# Nanobody edits against a bacterial AbiEii/AbiGii family toxin

The target was a bacterial nucleotidyl transferase of the AbiEii/AbiGii toxin family, or possibly one domain of it. The binder was a 119-residue nanobody.

Target sequence: MLNQYLIEKMARDQKIAPLNIIREYLEIETLSQLSKTGLSADVIFYGGTALRLAYGSFRYSEDLDFLLVRKRKSNINDLEKAMMAVALENQGVSVEEVIEKRQTIFGLLHIKNPILKHAIRIKIEISKKKNGIKSENVLLFSPASNKEVIFPVATMASLHWLKAKAMRAREMPRDWFDYWYLCQKLRMEKEKKIKFPFAKQEFSRELKRWLPQDKWKIITNVIKFYANGKN

Starting nanobody: QVKLQESGGGLVQPGGSLRLSCASSVPISSFFLMGWYRQAPGKQRELVAGIFSRGTAAYADSVKGRFTISRDDAKNTVFLQMNSLTTEDTAVYYCNANGRTDGRYRQYWGQGTQVTVSS

The two are predicted to dock like this:
Amino acid sequence: MLNQYLIEKMARDQKIAPLNIIREYLEIETLSQLSKTGLSADVIFYGGTALRLAYGSFRYSEDLDFLLVRKRKSNINDLEKAMMAVALENQGVSVEEVIEKRQTIFGLLHIKNPILKHAIRIKIEISKKKNGIKSENVLLFSPASNKEVIFPVATMASLHWLKAKAMRAREMPRDWFDYWYLCQKLRMEKEKKIKFPFAKQEFSRELKRWLPQDKWKIITNVIKFYANGKN
Amino acid sequence: QVKLQESGGGLVQPGGSLRLSCASSVPISSFFLMGWYRQAPGKQRELVAGIFSRGTAAYADSVKGRFTISRDDAKNTVFLQMNSLTTEDTAVYYCNANGRTDGRYRQYWGQGTQVTVSS
């Protein structure tokens, strides 16, 4: 459990709204509890939160996304156990939903904290879609937590492919930030067919919600990266 | 209207046992998760035990091995069997239920039942 003084200090030090500190602390708590169940052997961690916690991305992220690689009857029970353990150990946290759907196993944590004007949620989504995604065990890191968590995470090459796919399916500024980040880390140029679909001010405004204030200047570099490309 | 009514609280000596009941005015199959919270004087309300509709149960470390949560869907009731009680277990115990009604997440609370462990 993270006290109010530490939340506020970390938010100042990281130059980000306090809700991001609370959410990231609880994301690590959730990953820690999942790692103690059999589910951690059946999934691969991916998405924006994995990019941040495993590969050092600058932006905060709100969801825990997983790919199911081994289906077992115990998968949903393990998720229930992990989520309940988080609620038992962290005041103000409750389990809002755990359900198995056709294409996903879905969990939702509900978080109240005195610092927060409104409750926030952590969505846990385990995709059942078949994939050939490569993974590696990574020690996860966040300044919001001192817990040691090792988790199977999609490789940066796999994340790059997944983000390229996501960008074609939807127009979300965070996916474009993540693709840029992955291209920088992998020393790759963007695919030439990618056309930047956002007004610059709109893109910048959305990314500022997820980036520490001292990282906002990076947005210009992201925009330039896409401006150098061709249709 | 969903109503939750706790019963089974009272005064007990250290080492004793109590069984709390939470009766629901609607089928408990309507809730995906039910549980017990407690609030000791001067402390924040804390989750003690929970049971999912699938039967998965979980417990706070402070009560694990001593408390057992169970459900009886035919009686629309959730139970908390509390054994080996200590003075640290003295609190008001609240029943809680979680579910979706009309597509919306809702929590329901009982009024609480006092448990006092004193010699």

The site spanned a helix, from Ile76 to Glu89, and a neighbouring strand, from Ser94 to Glu100. On it, the target's nonpolar Met84, Leu88 and Val95 lay among the acidic Glu80, Glu96 and Glu97. Residues are numbered sequentially along each chain, without an antibody numbering scheme.

The starting nanobody covered the nonpolar patch with Phe32 and Leu33 of CDR1, Phe52 of CDR2 and framework Leu47. Its Arg54 and Arg100 paired with the target's glutamates.

Every structure and every effect on binding described here was computed, and none was measured. Each mutant was built from the best design up to that point, called the reference, and compared with it.

## 1. Gly50Leu and Tyr105Gly

With Gly50Leu and Tyr105Gly, predicted binding to the target was greatly diminished. In the reference, Gly50 of CDR2 grazed the target's Met84, while Tyr105 of CDR3 rested on the target's Glu96 and His110.

The mutant had no reliable binding pose. Leucine may have crowded Met84, and glycine may have loosened CDR3, but the two effects could not be separated. The starting design remained the reference.

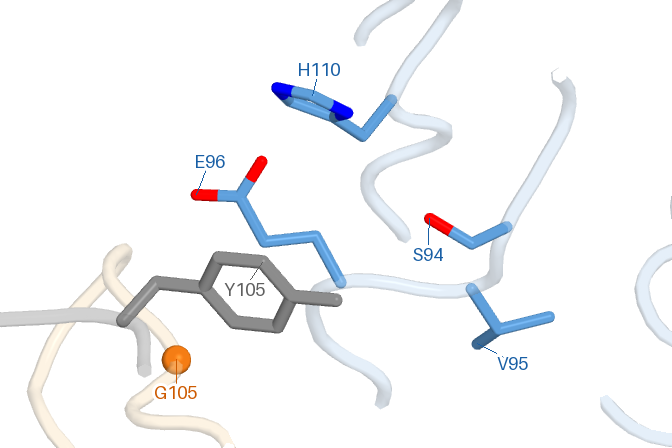
Tyr105Gly beside the target's Ser94, Val95, Glu96 and His110, with the old side chain in gray, the new one in orange and target residues in blue. Each close-up shows one of several predicted models, with close polar atoms joined by dashes; the discussion ignores those that don't recur across predictions.

## 2. Phe52Ile and Tyr105Arg

The Phe52Ile and Tyr105Arg variant was predicted to lose much of its affinity. Phe52 had lain against the target's Glu80, Met84 and Val95, spanning helix and strand.

No dependable complex emerged. Isoleucine is nonpolar too, but it is shorter and branched, and may not have filled the space of a flat ring. Arginine near the target's Glu96 looked plausible on charge, yet its own effect was hidden by the pairing. Neither edit was kept.

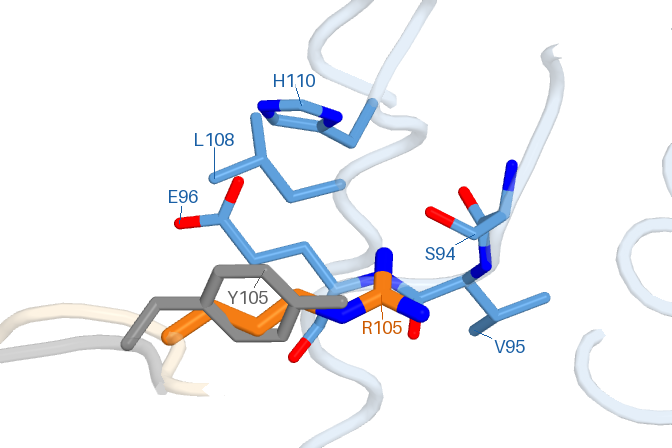
Tyr105Arg laid onto the reference pose, near the target's Ser94, Glu96, Leu108 and His110.

## 3. Phe52Asn and Arg54Gln

Phe52Asn with Arg54Gln sharply weakened modelled binding. In the reference, Arg54 formed a salt bridge with the target's Glu80, leaned on its Ile76 and hydrogen-bonded to the backbone of its Val98.

The mutant could not be placed with confidence. Glutamine gave up the positive charge, and asparagine put a small polar group where a ring had covered nonpolar surface. Either could have been costly, and the reference stood.

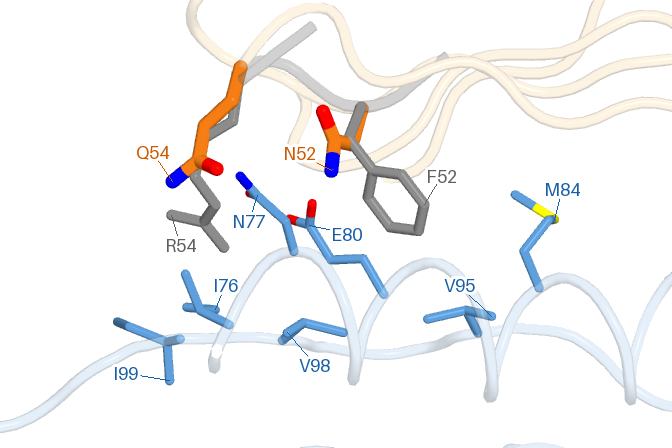
Phe52Asn and Arg54Gln laid onto the reference pose, with the target's Ile76, Glu80, Met84, Val95 and Val98.

## 4. Arg54Phe and Thr56Asp

When the binder took Arg54Phe and Thr56Asp, its complex was expected to form far less readily. Thr56 had hydrogen-bonded to the target's Glu80 and packed against both that residue and the adjacent Lys81.

The mutant's pose was uncertain. Together the edits removed a positive partner of Glu80 and put a negative charge beside it, probably turning attraction into repulsion. Both were dropped.

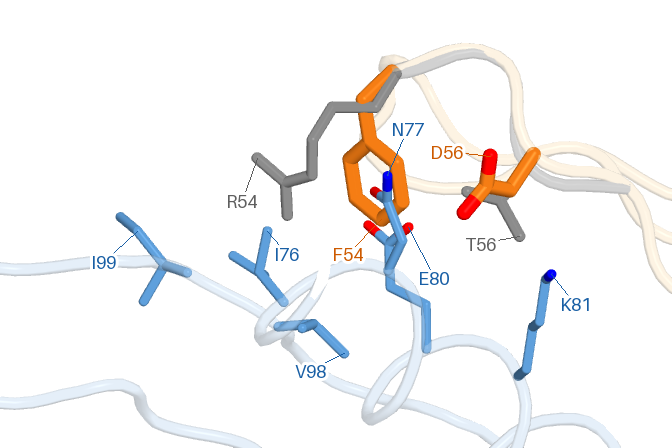
Arg54Phe and Thr56Asp laid onto the reference pose, near the target's Ile76, Asn77, Glu80 and Lys81.

## 5. Ala58Gly and Arg100Lys

In the mutant carrying Ala58Gly and Arg100Lys, predicted binding was greatly enhanced. Ala58 of CDR2 had pressed on the target's Met84, whereas glycine only brushed Met84 and Leu88. Arg100 of CDR3 had formed salt bridges with the target's Glu96 and Glu97, and lysine kept the one to Glu97.

These lighter contacts did not explain so large a gain. Removing the methyl group may have let the nanobody settle more comfortably on the helix, though neither edit was tested alone. This mutant became the reference.

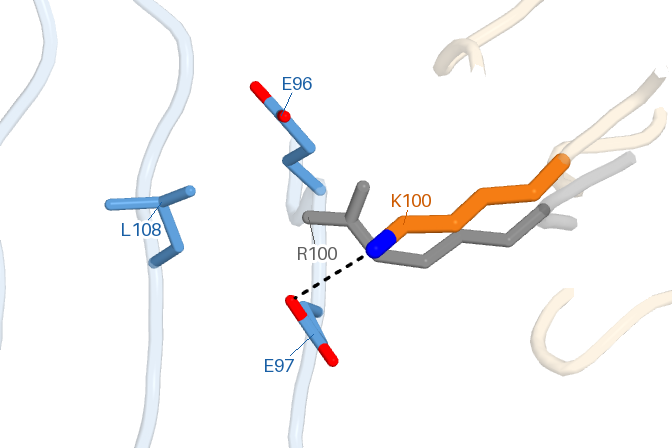
Arg100Lys with the target's Glu96, Glu97 and Leu108.

## 6. Phe52Tyr and Tyr105Glu

The Phe52Tyr and Tyr105Glu variant lost affinity in the prediction. Tyr52 still packed against the target's Glu80 and Met84 and added a hydrogen bond to the Glu80 backbone, but it no longer reached Val95.

In the current reference, Tyr105 hydrogen-bonded to the target's Ser94 as well as resting on Glu96 and His110. Glutamate lost these contacts and sat close to the target's Glu97. Repulsion and reduced packing probably outweighed the new hydrogen bond, and the edits were not kept.

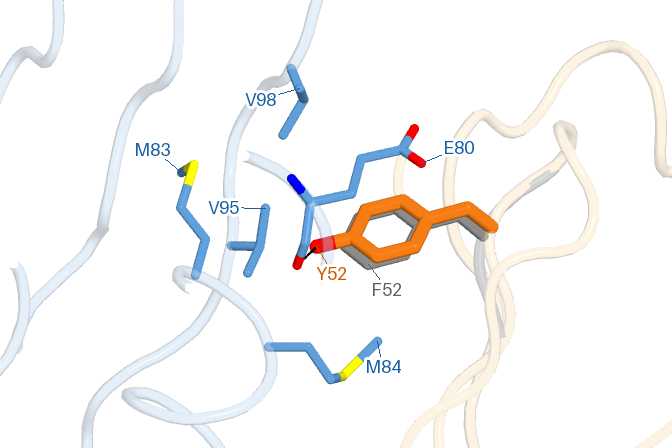
Phe52Tyr among the target's Glu80, Met83, Met84, Val95 and Val98.

## 7. Ala57Thr, Arg104Glu and Tyr105Ala

Ala57Thr, Arg104Glu and Tyr105Ala together improved computed binding. Binder positions 57 and 104 had no lasting contact with the target before or after. Ala105 still touched the target's Glu96, but gave up Ser94 and His110.

Elsewhere, the binder's Arg54 gained packing against the target's Glu80, and its Lys100 against Glu97, which suggested a small adjustment in fit. No single edit could be credited, but the tyrosine was evidently dispensable in this setting. All three edits entered the reference.

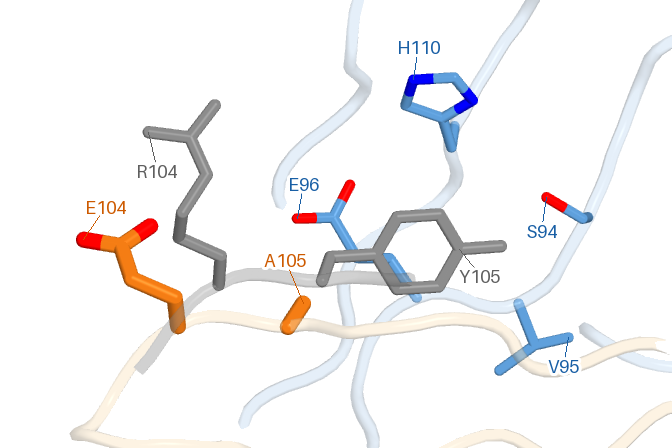
Tyr105Ala and Arg104Glu, with the target's Ser94, Val95, Glu96 and His110.

## 8. Gly99Ala and Arg106Tyr

Once the binder carried Gly99Ala and Arg106Tyr, the complex was predicted to form more readily. Neither CDR3 position made steady contact with the target, with either its old or its new residue.

The differences appeared elsewhere. The binder's Phe32 and Phe52 both reached the target's Val98, and Lys100 gained a salt bridge to the target's Glu96. Alanine restricts a backbone more than glycine does, so a steadier loop was one possible cause. Both edits were carried into the reference.

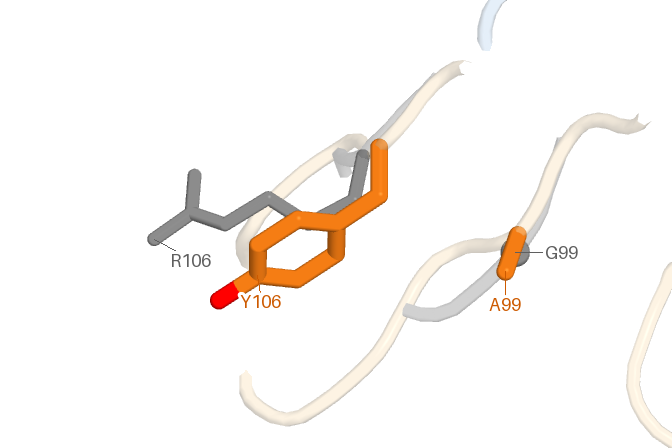
Gly99Ala and Arg106Tyr, with no target residue close enough to be drawn.

## 9. Gly50Ala and Gly58Ser

With Gly50Ala and Gly58Ser, modelled binding was greatly diminished. Both glycines had only skimmed the target's Met84, and both new side chains packed against it. The binder's Thr57 also gained a backbone hydrogen bond to the target's Lys81.

However, the binder's Phe32 and Phe52 lost the target's Val98, and its Leu47 lost Ala87. Even these small additions seemed to prop the nanobody on Met84, at the expense of packing on either side. The reference was unchanged.

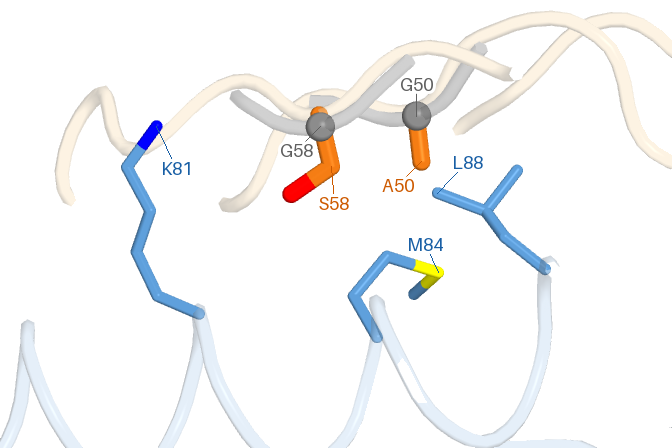
Gly58Ser and Gly50Ala facing the target's Lys81, Met84 and Leu88.

## 10. Arg54Tyr and Gly58Tyr

The Arg54Tyr and Gly58Tyr variant was expected to lose a great deal of affinity. In the reference, Arg54 lay against the target's Ile76 and paired with its Glu80, while Gly58 sat just above the target's Met84 and Leu88.

No credible pose was found. Tyrosine could not supply the charge at position 54, and at position 58 it probably had too little room. Both edits were discarded.

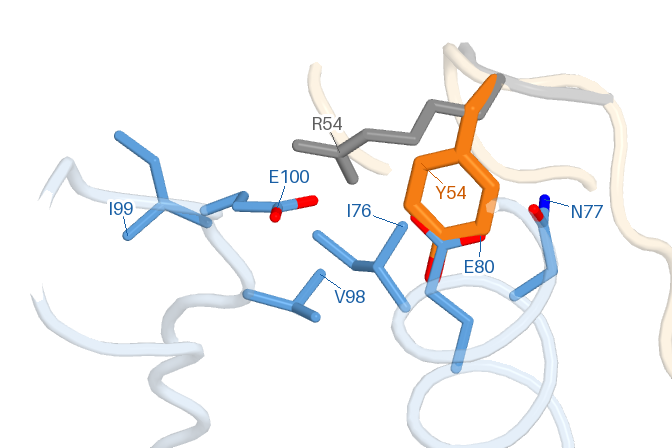
Arg54Tyr laid onto the reference pose, near the target's Ile76, Asn77, Glu80 and Val98.

## 11. Phe52His, Thr57Trp and Gly58Ile

Phe52His, Thr57Trp and Gly58Ile severely weakened predicted binding. Phe52 had been covering the target's Glu80, Met84, Val95 and Val98. Thr57 had only grazed the target's Lys81, and Gly58 its Met84 and Leu88.

The mutant settled into no trustworthy pose. A more polar ring over the nonpolar patch and extra bulk against the helix were both plausible causes. The reference stayed in place.

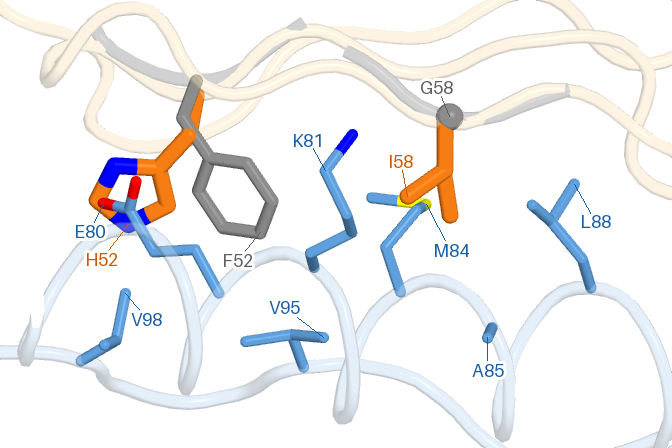
Phe52His and Gly58Ile laid onto the reference pose, with the target's Glu80, Met84, Leu88, Val95 and Val98.

## 12. Tyr59Leu and Lys100Gln

When the binder underwent Tyr59Leu and Lys100Gln, the complex was computed to form about as readily as before. Leu59, like the tyrosine, made only glancing contact with the target's Leu88.

Gln100 gave up the salt bridges to the target's Glu96 and Glu97, but hydrogen-bonded to Glu97 and still packed against it. A long polar side chain therefore appeared sufficient here, even without charge. With no clear gain, the reference was retained.

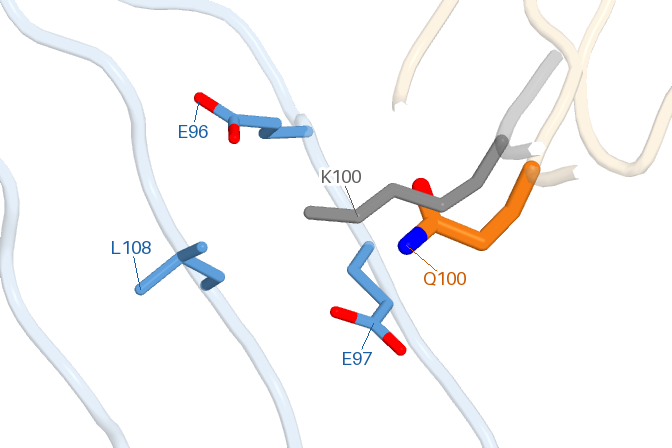
Lys100Gln with the target's Glu96, Glu97 and Leu108.

## 13. Tyr59Phe and Lys100Pro

In the Tyr59Phe and Lys100Pro mutant, predicted binding was diminished. Phe59 kept the faint contact with the target's Leu88. Pro100 lost the lysine's hold on the target's Glu96 and Glu97, and the binder's Phe32 and Phe52 slipped off the target's Val98.

Proline was the likelier cause, since it cannot donate a hydrogen bond and it constrains the loop backbone. Neither edit was adopted.

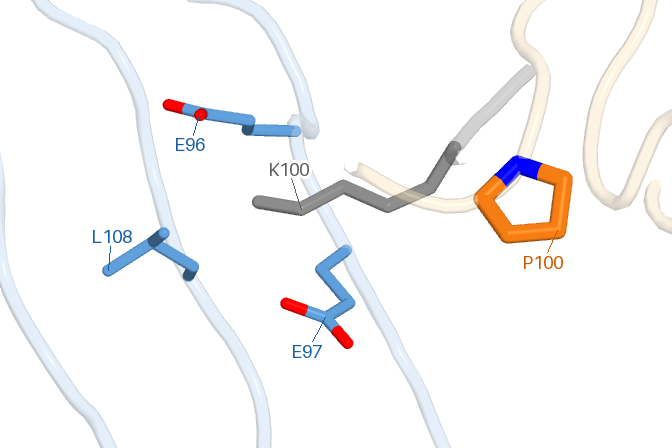
Lys100Pro with the target's Glu96, Glu97 and Leu108.

## 14. Gly58Trp and Ala105Met

The Gly58Trp and Ala105Met variant lost much of its predicted affinity. The nanobody also took a different pose. Position 58 left the target's Met84 and Leu88 for Asn137 and Ile150, while position 105 left the target's Glu96 for Phe141.

Position 105 had accommodated a tyrosine earlier, so the likelier explanation was that tryptophan could not fit against the helix. The reference was kept.

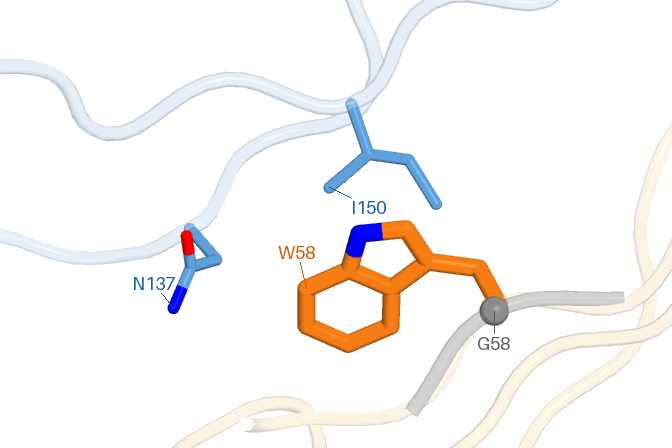
Gly58Trp with the target's Asn137 and Ile150, shown with the reference superposed on the mutant.

## 15. Gly50Phe and Gly58Tyr

Gly50Phe with Gly58Tyr greatly weakened computed binding. Both glycines had approached the target's Met84 closely, and the mutant yielded no reliable complex.

Aromatic rings often pack well against methionine, but they need space. Here they probably collided with the helix, consistent with the loss seen with alanine and serine at the same positions. Both edits were set aside.

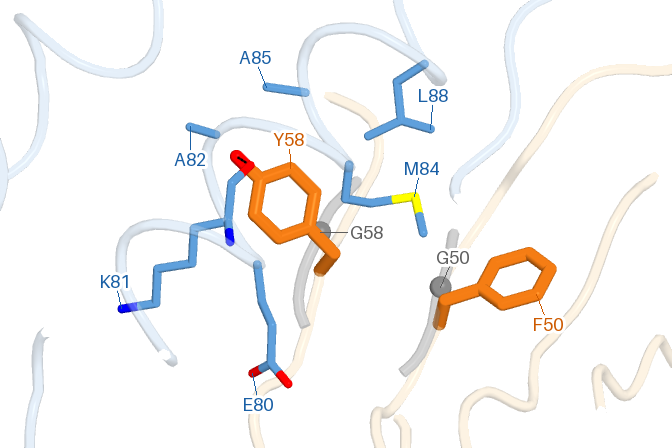
Gly58Tyr and Gly50Phe with the target's Glu80, Lys81, Met84, Ala85 and Leu88.

## 16. Arg54Tyr and Tyr59Met

With Arg54Tyr and Tyr59Met in the binder, the complex was predicted to form less readily. Met59 just brushed the target's Leu88, as tyrosine had. Tyr54 made no lasting contact, forfeiting both the salt bridge to the target's Glu80 and the packing on its Ile76.

The missing arginine most likely explained the loss. The drop was milder than in mutant 10, suggesting that Gly58Tyr had added to the damage there. The reference did not change.

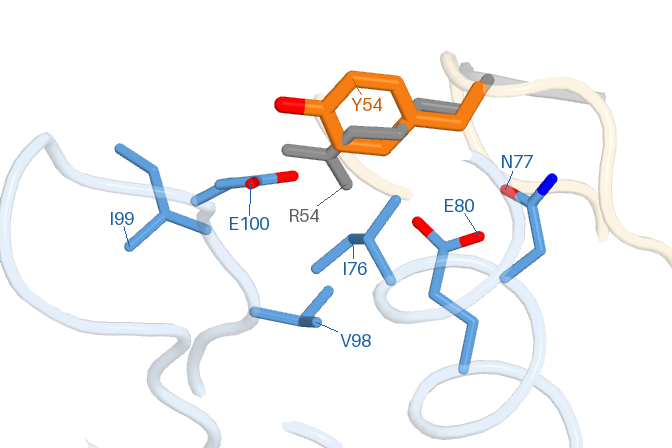
Arg54Tyr near the target's Ile76, Asn77, Glu80 and Val98.

## The best design and what the target favors

Mutant 8 was the best design overall, with a confidently modelled interface and far better predicted binding than the start. It carried Ala57Thr, Ala58Gly, Gly99Ala, Arg100Lys, Arg104Glu, Tyr105Ala and Arg106Tyr.

Final nanobody: QVKLQESGGGLVQPGGSLRLSCASSVPISSFFLMGWYRQAPGKQRELVAGIFSRGTTGYADSVKGRFTISRDDAKNTVFLQMNSLTTEDTAVYYCNANAKTDGEAYQYWGQGTQVTVSS

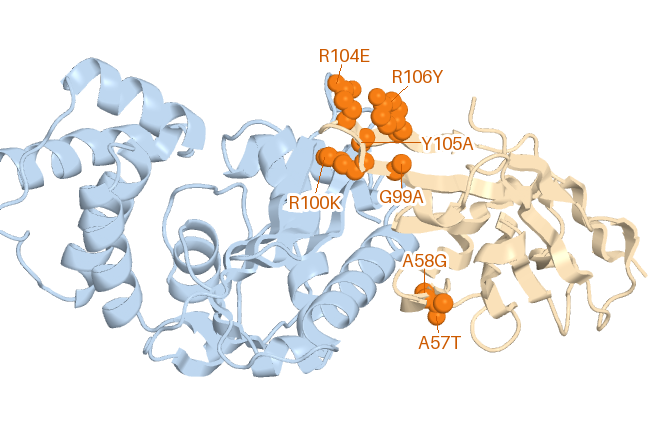
The final complex, with the target in pale blue, the binder in pale orange and the side chains that differ from the start as orange spheres.

The predictions favored nonpolar cover over the target's Met84, Leu88, Val95 and Val98, supplied by the binder's Phe32, Leu33, Leu47 and Phe52. Of these, only Phe52 was varied, and every mutant that replaced it fared worse, though always alongside other edits.

At the target's Glu80, they favored a positive charge and a hydrogen-bonding neighbour, as in the binder's Arg54 and Thr56. At the target's Glu96 and Glu97, they favored a long polar side chain at binder position 100, either lysine or glutamine. Alanine sufficed at binder position 105, and position 59 appeared tolerant.

Above all, the predictions favored leaving room for the target's Met84, with glycine at binder positions 50 and 58. They argued against bulk at those positions, proline at position 100, and acidic side chains facing the target's Glu80 or Glu97.